A phenylalanine closes the chain of our target, the toxin CcdB, just beyond a helix rich in hydrophobic side chains. We followed a 90-residue minibinder against this protein. The structures were models, so take every effect on binding as predicted rather than measured.

The target sequence was: MAQFDVYAGIGRTKGYVVDLQSGLLDRLAARVVAPMIPSDNAAIISGLTPLVRFKGDEFLLLTYQLASVPARELQRPIGSLASDQDAIKRALDILFLGF

The binder began as: SNNVSFEELKKAFIEALERVRQAIIEDYGEEAKKEIPSPEALLDAFGVDAKKLKEIKTKEDLLKFMKDIRDESFDLLVMVLAQIISILNQ

Folding the sequences together gives this model.
Amino acid sequence: MAQFDVYAGIGRTKGYVVDLQSGLLDRLAARVVAPMIPSDNAAIISGLTPLVRFKGDEFLLLTYQLASVPARELQRPIGSLASDQDAIKRALDILFLGF
Amino acid sequence: SNNVSFEELKKAFIEALERVRQAIIEDYGEEAKKEIPSPEALLDAFGVDAKKLKEIKTKEDLLKFMKDIRDESFDLLVMVLAQIISILNQ
């Protein structure tokens, strides 16, 4: 599992989550994730809900809905949002730092 | 709920730092234990001013301190956040 990997089926959700957790520690039992919601199912909040394209569809990352999931649930990534990491990090800056 | 008291939030933050410290020691071995013998030493190792930890008296102070963590290391921020959320959901 790597930072910004995408998973399906986490917590009985029909949607995807992106793993935001650092790759520096294998032994942390919990990882922080954000949900990916189809772009027409949530309101866009400038900078805070990045719009990303994944597997041909558009999603909003709901960075204000961070969740902690057991690391053992994140076993089979279906893709990665590593190319979007700058927008994801900026969204977290807006959430915590008010930029 | 957003009704977590400051004392409960700060306690979760300190415990989160300790969990991250222990995980680093488990991953990198006993030599890391010498480098980070305390949560303050962990913060110092990441370039965060550990003296400010005892100056945290409000939720606003804690958020500013988390900004200091983010400014030094995105990885440290997300390691600590995962533990805070886990602790508060217990």

The first mutant changed binder phenylalanine 74 to leucine, which appeared to improve predicted binding greatly. The starting design had no reliable placement, whereas this one docked with Leu74, in helix 6, against target Lys89. That contact alone hardly explained the gain. This became the baseline.

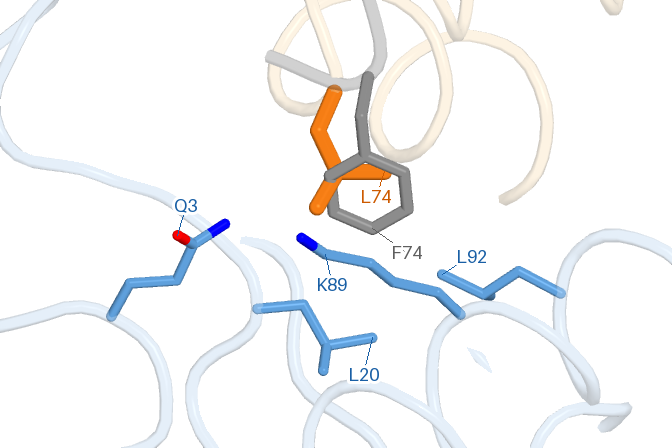
Phenylalanine 74 (old, gray) to leucine (new, orange), with target Gln3, Leu20, Lys89 and Leu92 in blue. These views use one predicted model apiece and draw its polar contacts as dashes; some don't hold up in repeat predictions, and the text doesn't count them.

Once aspartate 27 went to serine and leucine 77 to phenylalanine, the modelled interaction was strengthened. Ser27 retained contact with target Leu28 and a hydrogen bond to the Ala29 backbone. Phe77 only grazed target Phe96, where leucine had packed. Elsewhere, binder Val4 and Asp75 gained hydrogen bonds to target Phe99 and Gln21, respectively. Neither replacement could be credited alone, and both were carried forward.

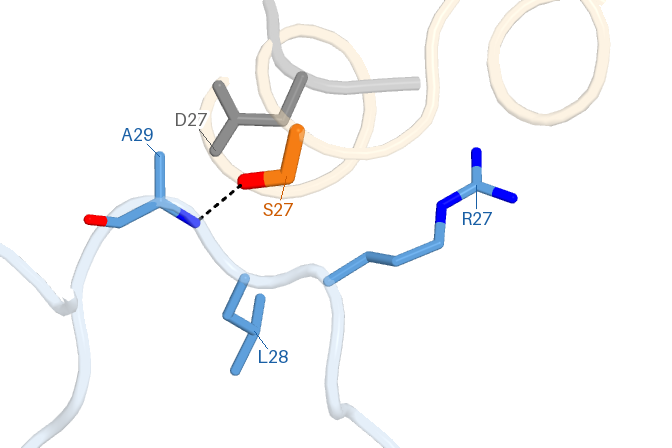
Aspartate 27 to serine, beside target Arg27, Leu28 and Ala29.

When tyrosine 28 to leucine was assessed, the mutant was predicted to bind less strongly than the baseline. The tyrosine, in helix 1, had hydrogen-bonded to the backbone of target Asp26 and Arg27. Leucine kept only packing against Arg27, suggesting that this loop suited a long side chain with a polar tip.

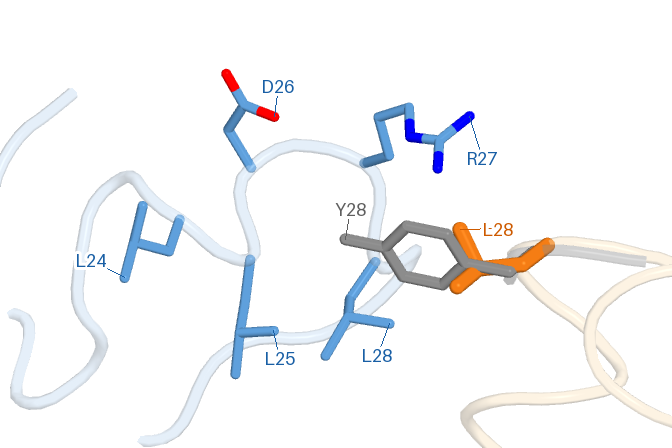
Tyrosine 28 to leucine, beside target Asp26, Arg27 and Leu28.

Changing leucine 62 to lysine and methionine 79 to tyrosine rendered the binder far less sticky in the model. Leu62 had merely brushed target Phe96, while Met79 had rested on target Gln21 and Leu28. Docking became uncertain, perhaps through a crowding ring or a badly placed charge.

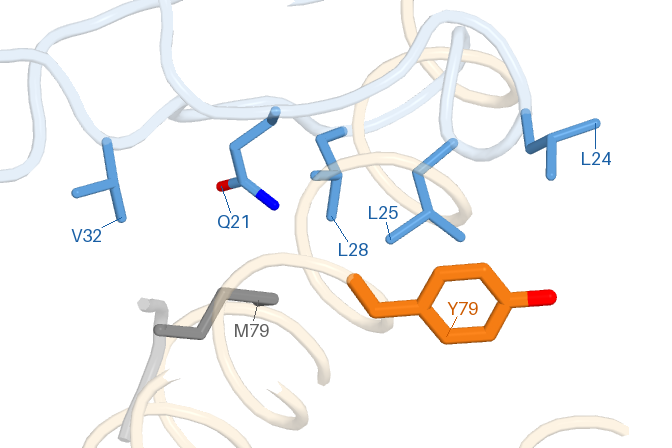
Methionine 79 to tyrosine, overlaid on the earlier pose, near target Gln21 and Leu28.

Leucine 74 to alanine with leucine 81 to tyrosine amounted to a large downgrade in predicted binding. No dependable complex emerged. Leu81 had nestled among target Leu66, Leu95, Phe96 and Phe99, a greasy setting probably ill-suited to a hydroxyl, though shortening residue 74 may also have mattered.

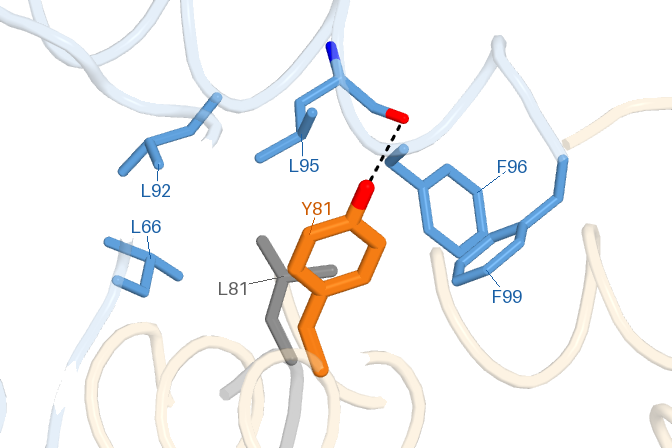
Leucine 81 to tyrosine, among target Leu66, Leu95, Phe96 and Phe99.

The computed effect of lysine 51 to glutamate was roughly neutral. Neither side chain, in helix 4, made lasting contact with the target, which plausibly explained why reversing the charge was tolerated. The baseline stood.

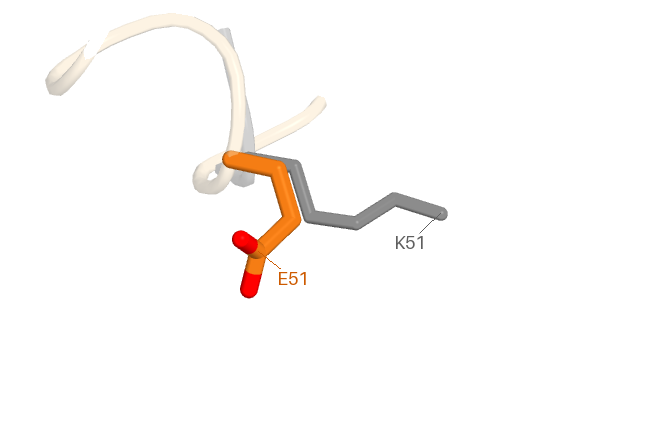
Lysine 51 to glutamate, with no target residue near enough to draw.

Arginine 70 to lysine, together with leucine 74 to alanine, appeared to impair predicted binding severely. The baseline had a salt bridge from Arg70 to target Asp93 and packing from Leu74 onto target Lys89; the mutant could not be placed reliably. Lysine kept the charge but had less reach, and either shortening could have been responsible.

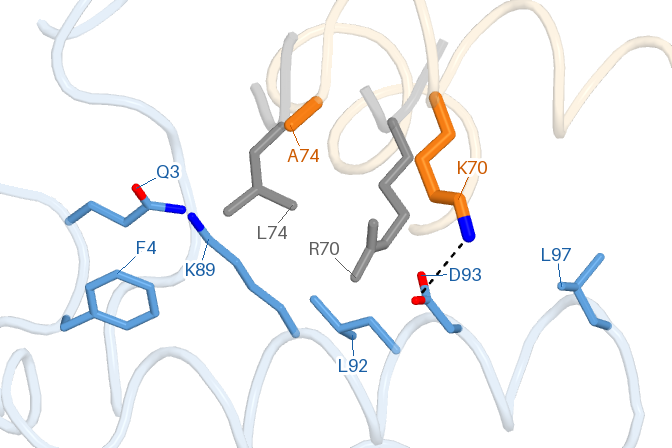
Arginine 70 to lysine and leucine 74 to alanine, near target Lys89, Leu92 and Asp93.

Once arginine 70 was changed to asparagine, the modelled interaction was badly undermined. Asparagine still hydrogen-bonded to target Asp93, but the salt bridge was gone, as were several helix 6 contacts with target Gln21 and Leu28. A short, neutral partner was apparently a poor substitute here.

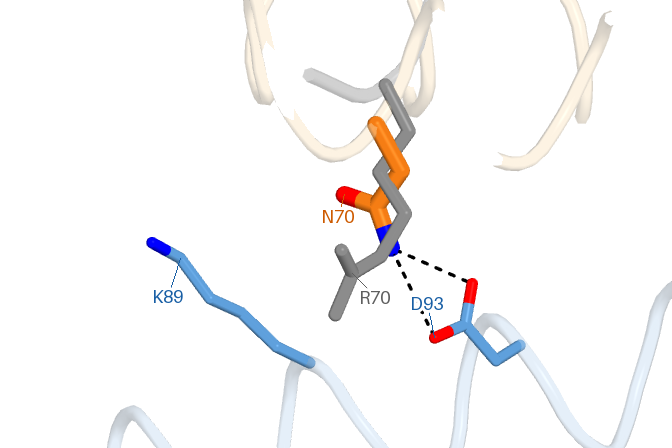
Arginine 70 to asparagine, with target Lys89 and Asp93.

Assessed together, glutamate 31 to glutamine and valine 78 to lysine gave much weaker predicted binding than the baseline. The binder found no convincing position. Glu31 had lacked a regular target partner, whereas Val78 had sat against target Leu20, Gln21 and Val32, making a buried charge at 78 the likelier, though unproven, cause.

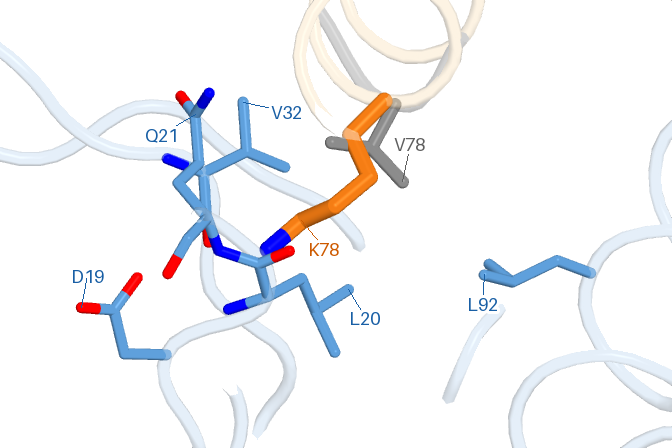
Valine 78 to lysine, overlaid on the earlier pose, near target Leu20, Gln21 and Val32.

Aspartate 75 to valine left the modelled binder much less sticky. The aspartate had hydrogen-bonded to target Gln21 and to both the side chain and backbone of Ser22. Valine's side chain could make none of those bonds, presumably why the docking lost its certainty.

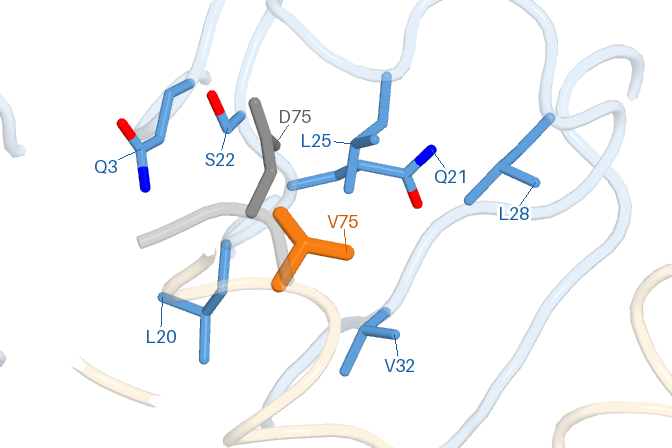
Aspartate 75 to valine, with target Gln21, Ser22 and Leu25.

We could think of leucine 63 to isoleucine as about neutral for predicted binding. Both isomers lay against target Phe96 and Leu97, so this helix 5 position seemed to tolerate different branching. The replacement was not kept.

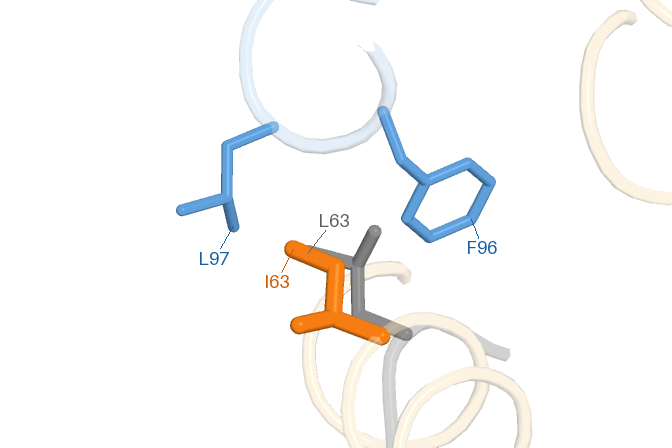
Leucine 63 to isoleucine, beside target Phe96 and Leu97.

The effect of serine 1 to leucine on computed binding was essentially neutral. Leucine packed against target Phe99, which serine had only skimmed, but binder Leu63 and Leu74 lost contact with target Leu97 and Lys89, respectively. These shifts may have cancelled, and the baseline remained.

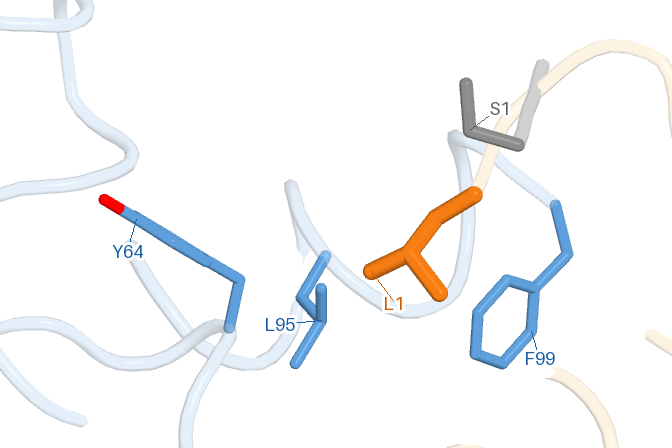
Serine 1 to leucine, near target Tyr64, Leu95 and Phe99.

Leucine 63 to lysine with arginine 70 to proline appeared to weaken modelled binding sharply. Lys63 preserved the packing on target Phe96 and Leu97 and added a hydrogen bond to the latter's backbone. Pro70 gave up the salt bridge to target Asp93 and may have distorted helix 5, although the replacements were not separated.

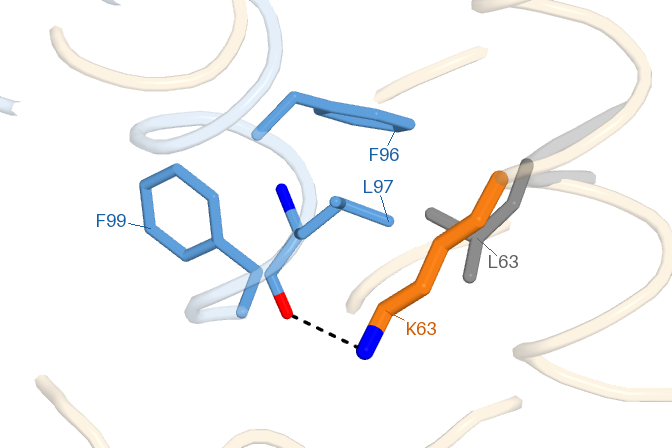
Leucine 63 to lysine, beside target Phe96, Leu97 and Phe99.

Once alanine 23 went to leucine and leucine 74 to phenylalanine, the predicted interaction was strengthened. Leu23 reached target Ala29 and Ala30, where alanine had made no consistent contact, and Phe74 covered target Leu92 as well as Lys89. Both entered the baseline, with the credit unresolved. Phenylalanine had occupied position 74 at the start, so its value may have depended on the surrounding replacements.

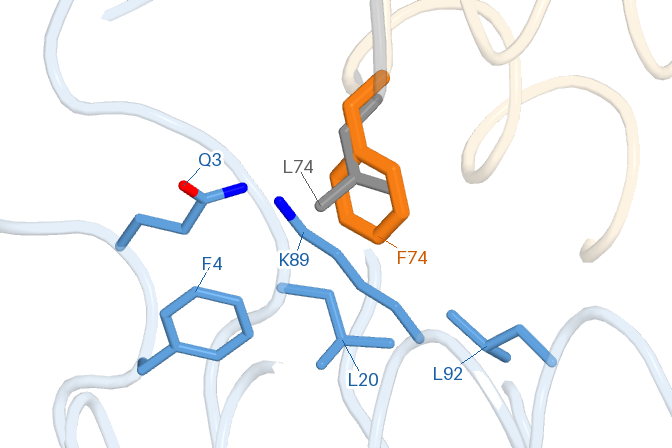
Leucine 74 to phenylalanine, with target Leu20, Lys89 and Leu92.

When phenylalanine 46 to glycine and lysine 67 to leucine were assessed, the mutant bound less strongly than the new baseline in the model. Glycine abandoned target Leu25, while Leu67 kept target Phe96 but lost Leu97. Either loss of packing could have hurt, as could glycine's tendency to loosen a helix.

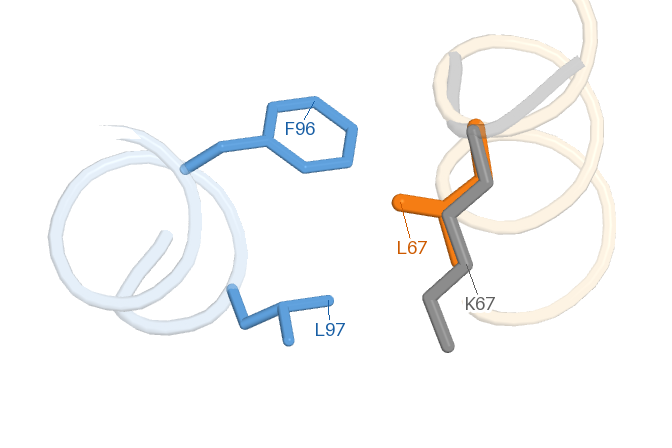
Lysine 67 to leucine, beside target Phe96 and Leu97.

Leucine 9 to valine with aspartate 75 to leucine was predicted to make the binder far less sticky. No trustworthy arrangement remained. Leu9 had leaned on target Phe99, and Asp75 had bonded to target Gln21 and Ser22. The result echoed the earlier valine at 75, though trimming residue 9 may have contributed.

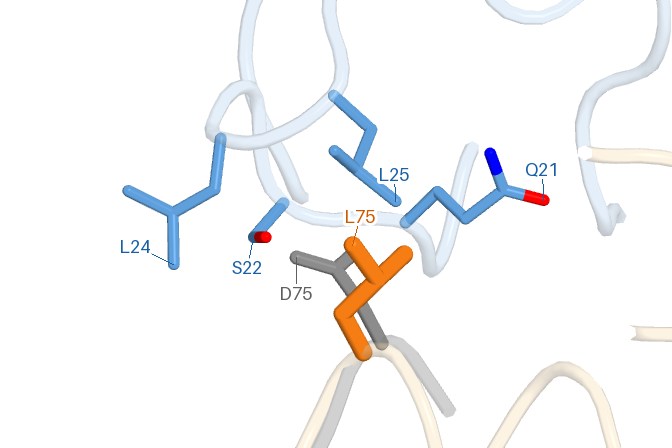
Aspartate 75 to leucine, with target Gln21, Ser22 and Leu25.

Asparagine 2 to serine with tyrosine 28 to glutamine counted as a downgrade to expected binding. Ser2 gained a hydrogen bond to the backbone of target Gly98, but Gln28 let go of target Arg27, and binder Leu23 and Glu26 lost their packing on target Ala29. The tyrosine may therefore have helped seat helix 1. Neither replacement was retained.

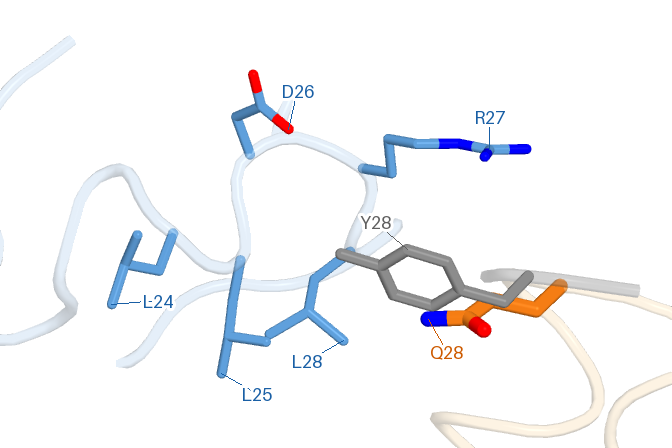
Tyrosine 28 to glutamine, beside target Asp26, Arg27 and Leu28.

The best design overall carried alanine 23 to leucine, aspartate 27 to serine and leucine 77 to phenylalanine, with position 74 back at phenylalanine. It docked confidently and was predicted to bind far better than the start.

Its sequence was: SNNVSFEELKKAFIEALERVRQLIIESYGEEAKKEIPSPEALLDAFGVDAKKLKEIKTKEDLLKFMKDIRDESFDLFVMVLAQIISILNQ

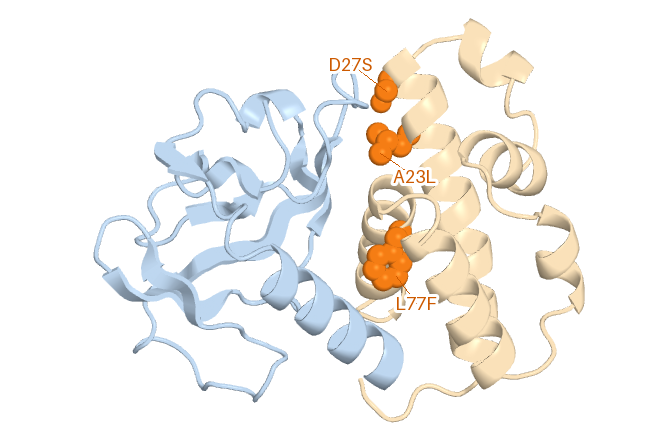
The final complex, with the target pale blue, the binder pale orange and side chains differing from the start as orange spheres.

So what did this target want? The predictions favored hydrophobic cover for its C-terminal stretch, Leu95 through Phe99, supplied by binder residues including Leu9, Leu63 and Leu81. Along helix 6, they favored a compact nonpolar residue at 78, flexible methionine at 79, and leucine or phenylalanine at 74, depending on context. The clearest polar preferences were binder Arg70 opposite target Asp93, and binder Asp75 opposite target Gln21 and Ser22. Against the target's Arg27 to Ala30, the favored combination was binder Leu23 for packing, with Ser27 and Tyr28 bonding to the backbone.

The predictions argued against removing the charge at 70, making 75 hydrophobic or giving up Tyr28. Less certainly, because those replacements came in pairs, they also disfavored alanine at 74, glycine at 46, lysine at 78 and tyrosine at 79 or 81.